# Shaping a minibinder for a ketopantoate reductase domain

The target is an Actinomycetes protein containing a ketopantoate reductase C-terminal domain, and the sequence here may cover just one domain. Its binding site spans leucine-rich helices and adjoining loops, dotted with arginines.

Target sequence: MVEPDDRPLGVFPQAGVGVEARADMVEVHHGKLLLNLNNAINALSGLPLRDQLGLRAYRRCLALCQREALAVYRAAGITPARLGPVGPDLTPYLLGLPDALFRRMSAASLRIDAHARSSMWEDLQRGQPTEIDSLQGEIVTLAAAHGLRAPANARLAALVREAESTPRTWSGPELRAAAGPGTKP

Starting binder, a helical protein of 92 residues: MRKLSKKEIEELLEFIEEFIRVLEEAIKEVKNNPDEESRKTLEALKRMLKAFKKLKKEIKENGYFSDESEEILEFLGVMFGMSIIAQRRRRR

Predicted structure:
């Protein structure tokens, strides 16, 4: 996306026209953000997206980040848009499926490039700044504004910022341990 | 939305049918090996199964790519392949 419409400062609706359209964009933004939280995990894994998502330890990192974001959204009064047939509250449970089942669901899509990686991984390879502040960083900022913490999101953001200067990859178990204890069952 | 060729319809239906089989196997496995999260996991899987059965029927009856079909395929890319997210960002 070249020019997003998710700039809250300096973007006011034209005389009330488009208020519902702007609200839809906020909901879509936050629905997409939940899914894009995987970019940091993919970048830190050093793996193609299909391989990274095929390993439950990485998916558990994503589920943890999503659960934190959802709690922050509730406190902020944000209803993330439903992207696809499973609502955002149920999506983390799909991420918890065993590797064999999840990999078969991924493999059913013949259009997936087995070598594809996230844009954030590409930024790290080029030694360029990433979009981490507008991904995990946005969740952390929103949490602080509402008196909450988002420790897994904060830790992953810190790891990406470190990787911008000193590249390193993380195995699934390492990253999961670094992300913290998570939400109790 | 555009009308799909006969070959494109066949390929898409084959993909959808395989995905439905995987979902049905996943539901069976979760039922046979339950844990504390199984109820929510089953709910998620059943919603996906219902959506894909509806998608299959739509494509067989209409032969074109609806907005609902695009949302489902986008969700697959995001949830299960993430390479589609990277490719969509590049195509935008």
């Amino acid at each position: 996306m070249v020019e997003p419409d998710d700039r809250p400062l300096g973007v006011f609706p034209q005389a009330g026209v488009g208020v519902e359209a702007r609200a839809d964009m906020v909901e879509v933004h936050h629905g997409k953000l939940l899914l894009n939280l995987n970019n940091a995990i993919n970048a830190l894994s050093g793996l193609p997206l299909r391989d990274q998502l095929g390993l439950r330890a990485y998916r558990r990192c994503l589920a943890l980040c999503q659960r934190e974001a959802l709690a922050v959204y509730r406190a902020a009064g944000i209803t993330p848009a439903r992207l696809g047939p499973v609502g955002p509250d149920l999506t983390p449970y799909l991420l918890g499926l065993p590797d064999a089942l999840f990999r078969r669901m991924s493999a059913a899509s013949l259009r997936i490039d087995a070598h594809a990686r996230s844009s954030m991984w590409e930024d790290l390879q080029r030694g360029q700044p990433t979009e981490i502040d507008s991904l995990q960083g946005e969740i952390v900022t929103l949490a602080a504004a509402h008196g909450l913490r988002a420790p897994a999101n904060a830790r992953l953001a810190a790891l990406v910022r470190e990787a911008e200067s000193t590249p390193r990859t993380w195995s699934g178990p390492e990253l999961r341990a670094a992300a913290g204890p998570g939400t109790k069952p | 939305m555009r009308k799909l060729s006969k070959k494109e319809i066949e390929e898409l239906l084959e993909f959808i049918e395989e995905f439905i089989r995987v979902l049905e196997e996943a539901i069976k496995e979760v039922k046979n090996n339950p844990d504390e999260e199984s109820r929510k996991t089953l709910e998620a899987l059943k919603r996906m199964l219902k959506a894909f059965k509806k998608l299959k029927k739509e494509i067989k009856e209409n032969g074109y790519f609806s907005d609902e079909s695009e949302e489902i395929l986008e969700f697959l890319g995001v949830m299960f392949g993430m390479s589609i997210i990277a490719q969509r960002r590049r195509r935008r």

All structures and changes in binding described here are a model's predictions, not laboratory measurements.

## Helix 2 and the end of helix 3

Trial 1 is R47L. The binder's Arg47, in helix 2, rests against target Leu90 and lies near target Arg82, another positive charge. The swap brings a predicted gain and enters the working design. Leu47 only grazes target Arg82, Pro85, Val86 and Leu90, so relief of charge repulsion is a likelier cause than new packing.

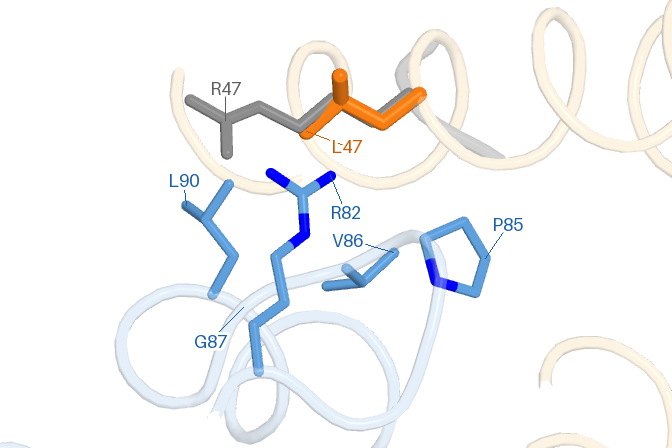
R47L is shown with the old side chain in gray, the new in orange, and target residues, including Arg82, Pro85, Val86 and Leu90, in blue. Here and below, any dashes link polar atoms that lie close in one sampled model; only those that persist from model to model count as bonds in the text.

Trial 2, F80L, changes a helix 3 residue that packs against target Phe102 and Met105 and makes a backbone hydrogen bond to target Ser106. A large predicted loss follows, and the binder can no longer be placed reliably. Leucine is hydrophobic too, so the ring's size and flat shape probably matter.

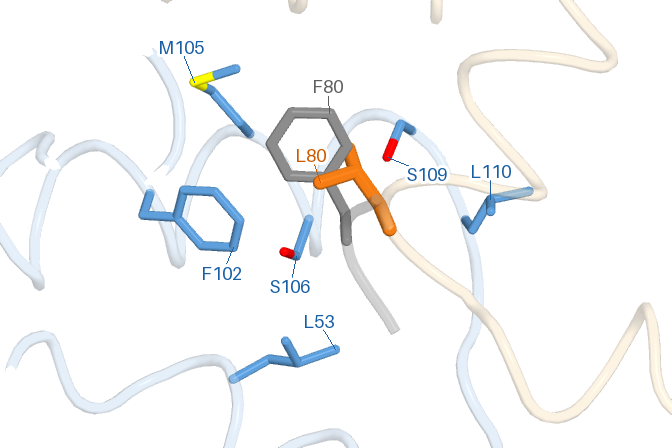
F80L is shown among target Phe102, Met105 and Ser106.

In trial 3, G81N adds a side chain to a loop glycine that just brushes target Arg50 and Leu53. The result is a predicted loss. Asn81 reaches target Ile112 and the binder shifts, picking up other contacts. Glycine may permit a backbone shape worth more than those additions.

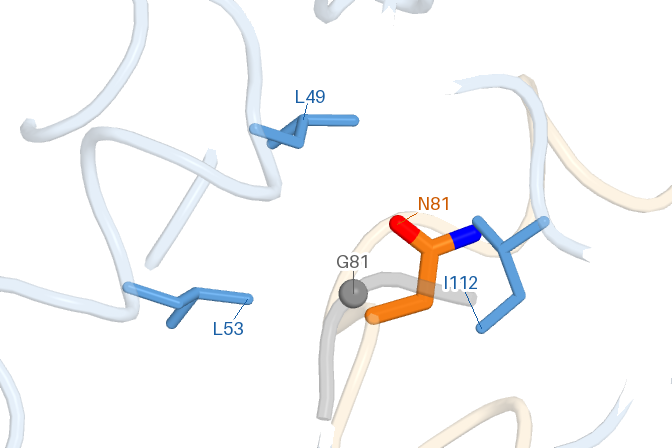
G81N appears beside target Leu49, Leu53 and Ile112.

## Helix 4 and the ends of helix 2

Trial 4 makes R88T in helix 4, where Arg88 has no lasting contact with the target. The predicted loss is large. No dependable bound arrangement emerges, and the contacts do not explain why.

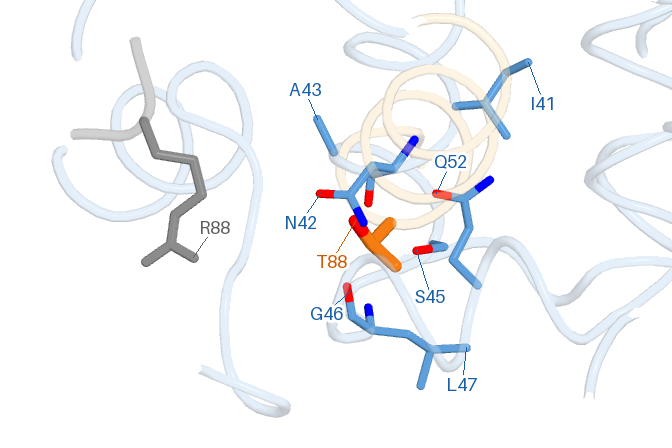
R88T is overlaid on the earlier design's pose, near target Asn42, Ser45 and Gln52.

Trial 5, A51I, enlarges a helix 2 residue that sits against target Pro85. It causes a large predicted loss. Ile51 still meets the proline, but binder Phe15, Val22 and Leu45 lose their contacts with target Ser109, Met105 and Leu94, respectively. The branched side chain may be too bulky for a close fit.

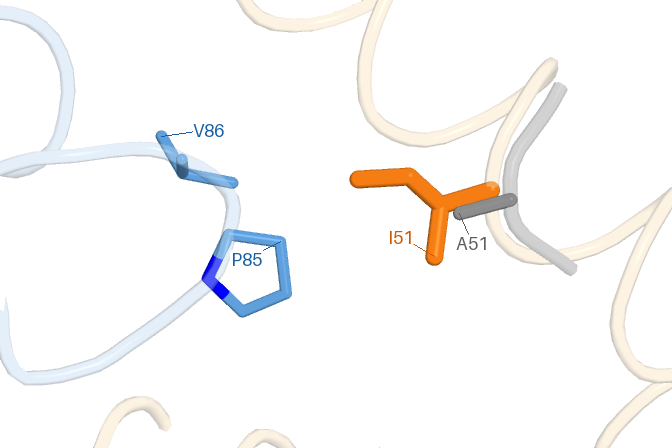
A51I is shown with target Pro85 and Val86, the old binder overlaid on the new pose.

Trial 6 returns to the binder's Arg88, which lacks a steady target partner, with R88D. Predicted binding is essentially unchanged, and the working design keeps arginine. Asp88 finds no partner either. Since charge reversal is tolerated, losing the positive charge is unlikely to explain the threonine result.

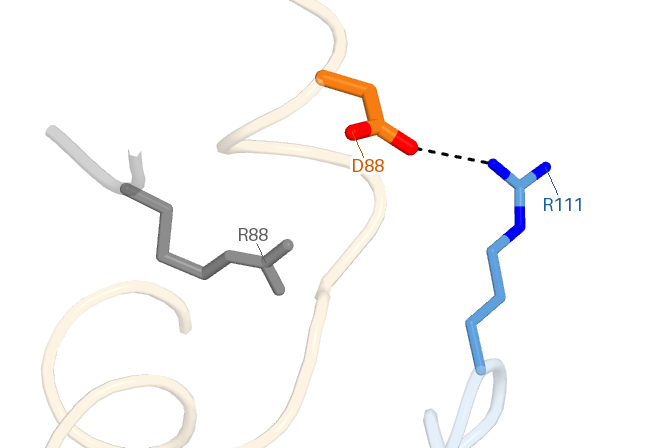
R88D is shown with target Arg111, the old binder overlaid on the new pose.

Trial 7 is E37Y. In helix 2, Glu37 forms a salt bridge with target Arg67 and leans on target Tyr93. The prediction holds level, and the swap is set aside. The binder shifts so that its Tyr37 meets target Pro98 and its Ser38 meets target Tyr93, perhaps offsetting the missing bridge.

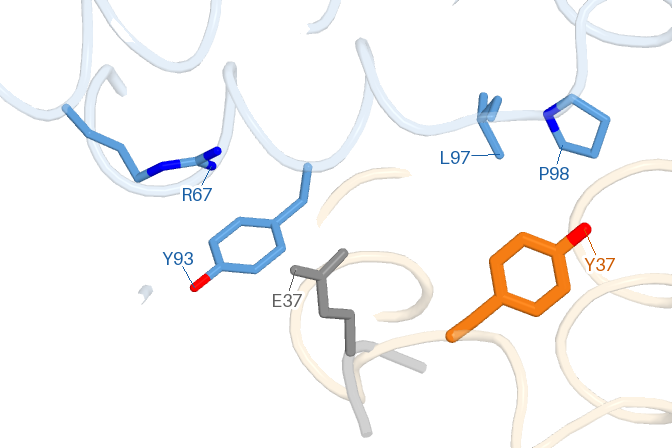
E37Y appears with target Arg67, Tyr93, Leu97 and Pro98.

## Along helix 1

Trial 8, L12H, replaces a leucine in only faint contact with target Leu110. The outcome is a predicted gain, so the working design becomes R47L+L12H. His12 makes no steady target contact, leaving the gain without a clear explanation at the interface.

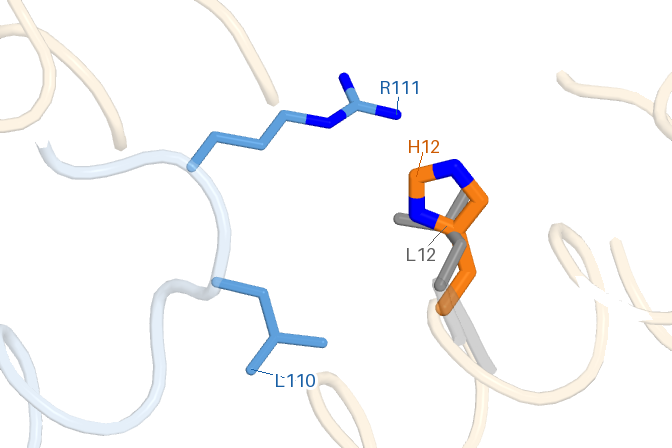
L12H is shown near target Leu110 and Arg111.

In trial 9, E25R reverses the charge of binder Glu25, which forms a salt bridge with target Arg104. A large predicted loss results. Arg25 has no stable partner, and the shifted binder gives up contacts with target Leu101, Arg67 and Leu83. The broken bridge is the likely cause, possibly compounded by repulsion.

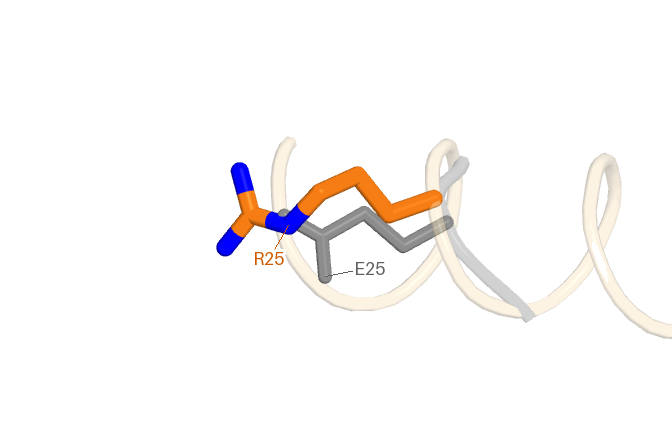
E25R is shown with the old binder overlaid on the new pose and no target residue close enough to draw.

Trial 10 tries E25P on the same partner of target Arg104. This too is a large predicted loss. Pro25 has no steady target contact, and the binder moves, losing its Glu37 salt bridge and Phe80 hydrogen bond. Proline may distort the helix, but it also removes the same negative charge as the previous swap.

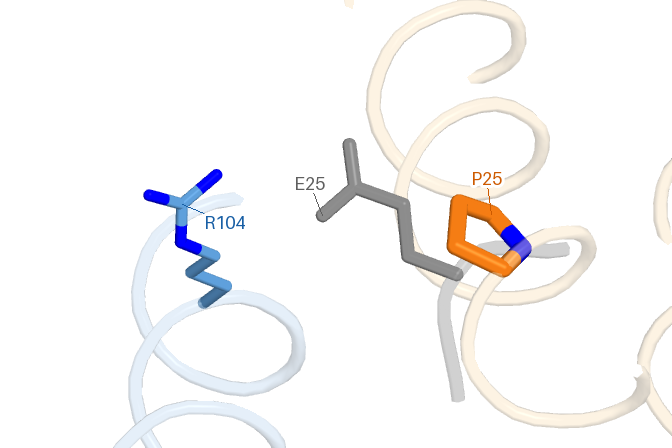
E25P appears beside target Arg104.

Trial 11, E25K, puts lysine in place of that bridging glutamate. Again the predicted loss is large. Lys25 finds no lasting partner. All three replacements shift the binder and also break the bridge from its Glu37 to target Arg67, suggesting that Glu25 helps position the whole interface.

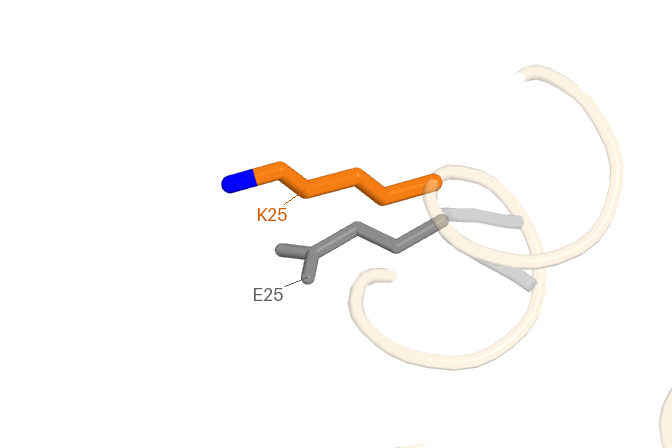
E25K is shown with the old binder overlaid on the new pose and no target residue within drawing range.

## Helix 3 and the following loop

Trial 12 is F75W. The binder's Phe75 lies against target Leu35 and the target loop at Leu83, Gly84 and Pro85. The swap yields a predicted gain and joins the working design. Trp75 keeps the loop contacts and trades target Leu35 for Val86, so its broader ring plausibly covers the loop better. The binder also shifts, bringing its His12 onto target Leu110, while its Glu25 takes over from Glu29 against target Leu101.

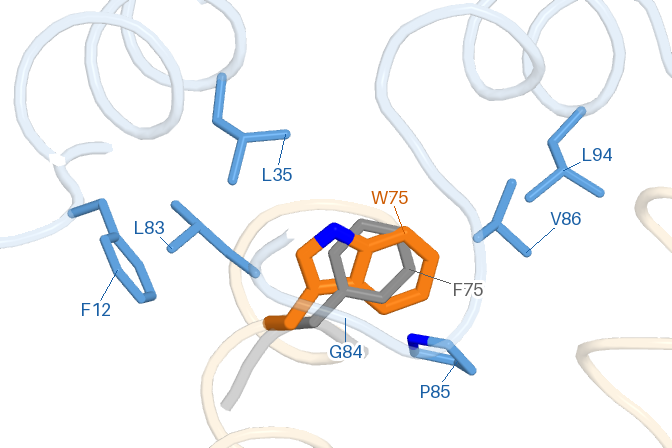
F75W is shown with target Leu35, Leu83, Gly84, Pro85 and Val86.

Trial 13, S83E, alters a loop serine that hydrogen-bonds to the backbone of target Arg111. Predicted binding stays about the same, and serine remains. Glu83 has no steady contact, but the repositioned binder adds packing against target Ala108, Leu101 and Val86, which may compensate.

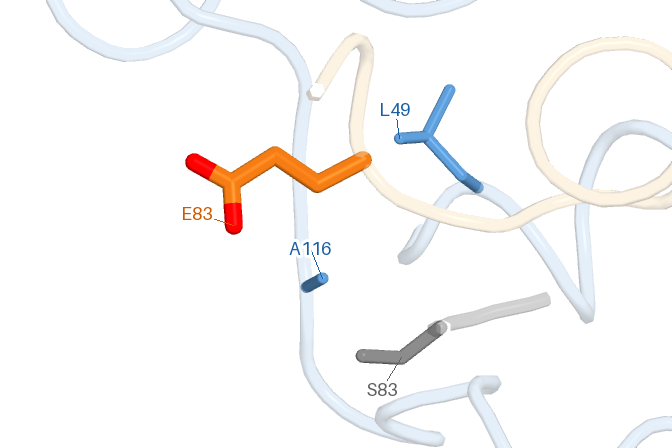
S83E is shown with target Leu49 and Ala116, the old binder overlaid on the new pose.

In trial 14, M82I changes the neighboring methionine, which touches target Ser106 and Ser109. There is no clear predicted change, so the swap is not kept. Ile82 retains both contacts despite a shift in pose, suggesting that either hydrophobic shape can serve.

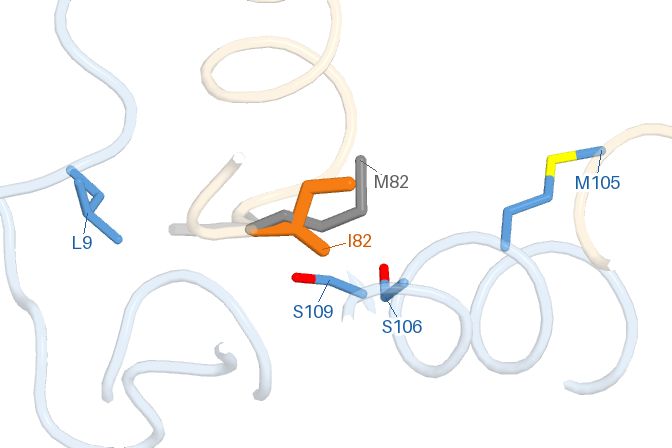
M82I appears with target Met105, Ser106 and Ser109.

## The contact faces of helices 2 and 1

Trial 15, A44G, removes the methyl group that binder Ala44 sets against target Leu94. The swap produces a predicted loss. Gly44 only skims target Val86, Leu90 and Leu94, and the binder shifts. A packing gap and glycine's tendency to loosen helices could both contribute.

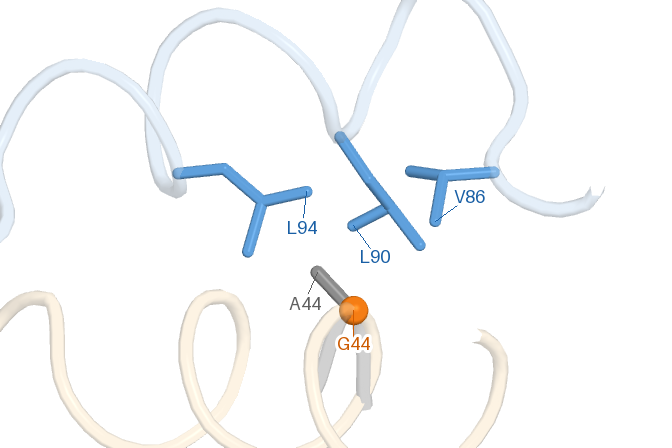
A44G is shown facing target Val86, Leu90 and Leu94.

Trial 16 is E18K. In helix 1, Glu18 forms a salt bridge with target Arg104 and touches target Ala108. The prediction hardly moves, and the working design stands. Lys18 loses the bridge but keeps the alanine contact. Glu25 therefore seems the more important binder partner for that arginine.

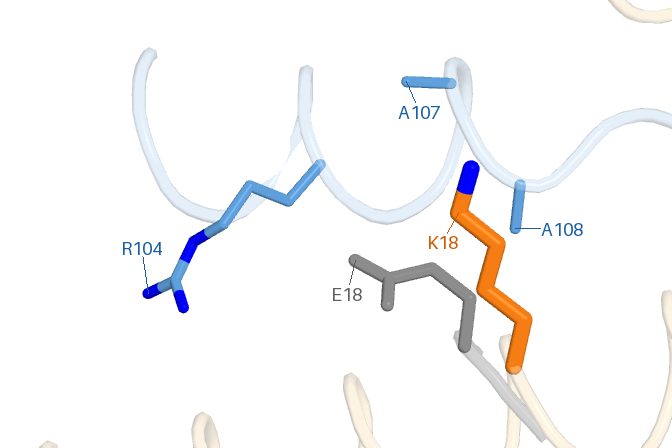
E18K appears beside target Arg104, Ala107 and Ala108.

## The interface as a whole

The best design is R47L+L12H+F75W, with a large predicted gain over the start and a confidently modelled interface.

Final sequence: MRKLSKKEIEEHLEFIEEFIRVLEEAIKEVKNNPDEESRKTLEALKLMLKAFKKLKKEIKENGYFSDESEEILEWLGVMFGMSIIAQRRRRR

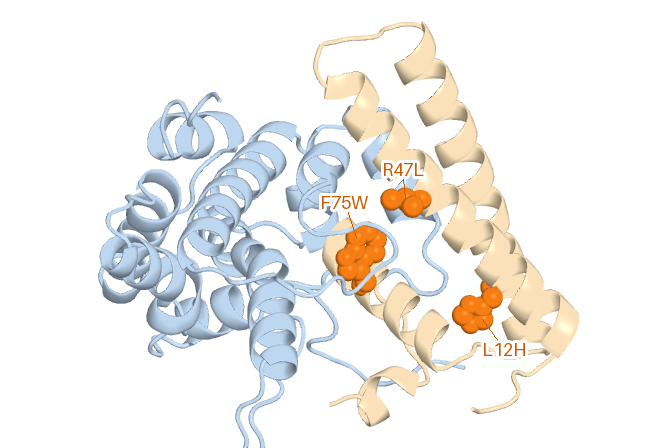
The final complex has the target in pale blue and the binder in pale orange, with side chains that differ from the start as orange spheres.

The predictions favor a hydrophobic binder face with two aromatic anchors: Trp75 across the target loop from Leu83 to Val86, and Phe80 against target Phe102 and Met105. Binder Phe15, Phe19, Val22, Met48 and Met79 add packing, though none was varied. Where the surfaces meet closely, alanine is preferred, over glycine at binder position 44 and over isoleucine at 51.

Charge matters locally. The predictions favor glutamate at binder position 25, paired with target Arg104, and neutral leucine at 47, near target Arg82. Binder positions 18, 37, 82 and 83 each tolerate the one swap tried, and histidine is favored at 12 for unclear reasons. In the binder, the predictions argue against a positive charge or proline at 25, shrinking Phe80 to leucine, asparagine in place of Gly81, and threonine at 88.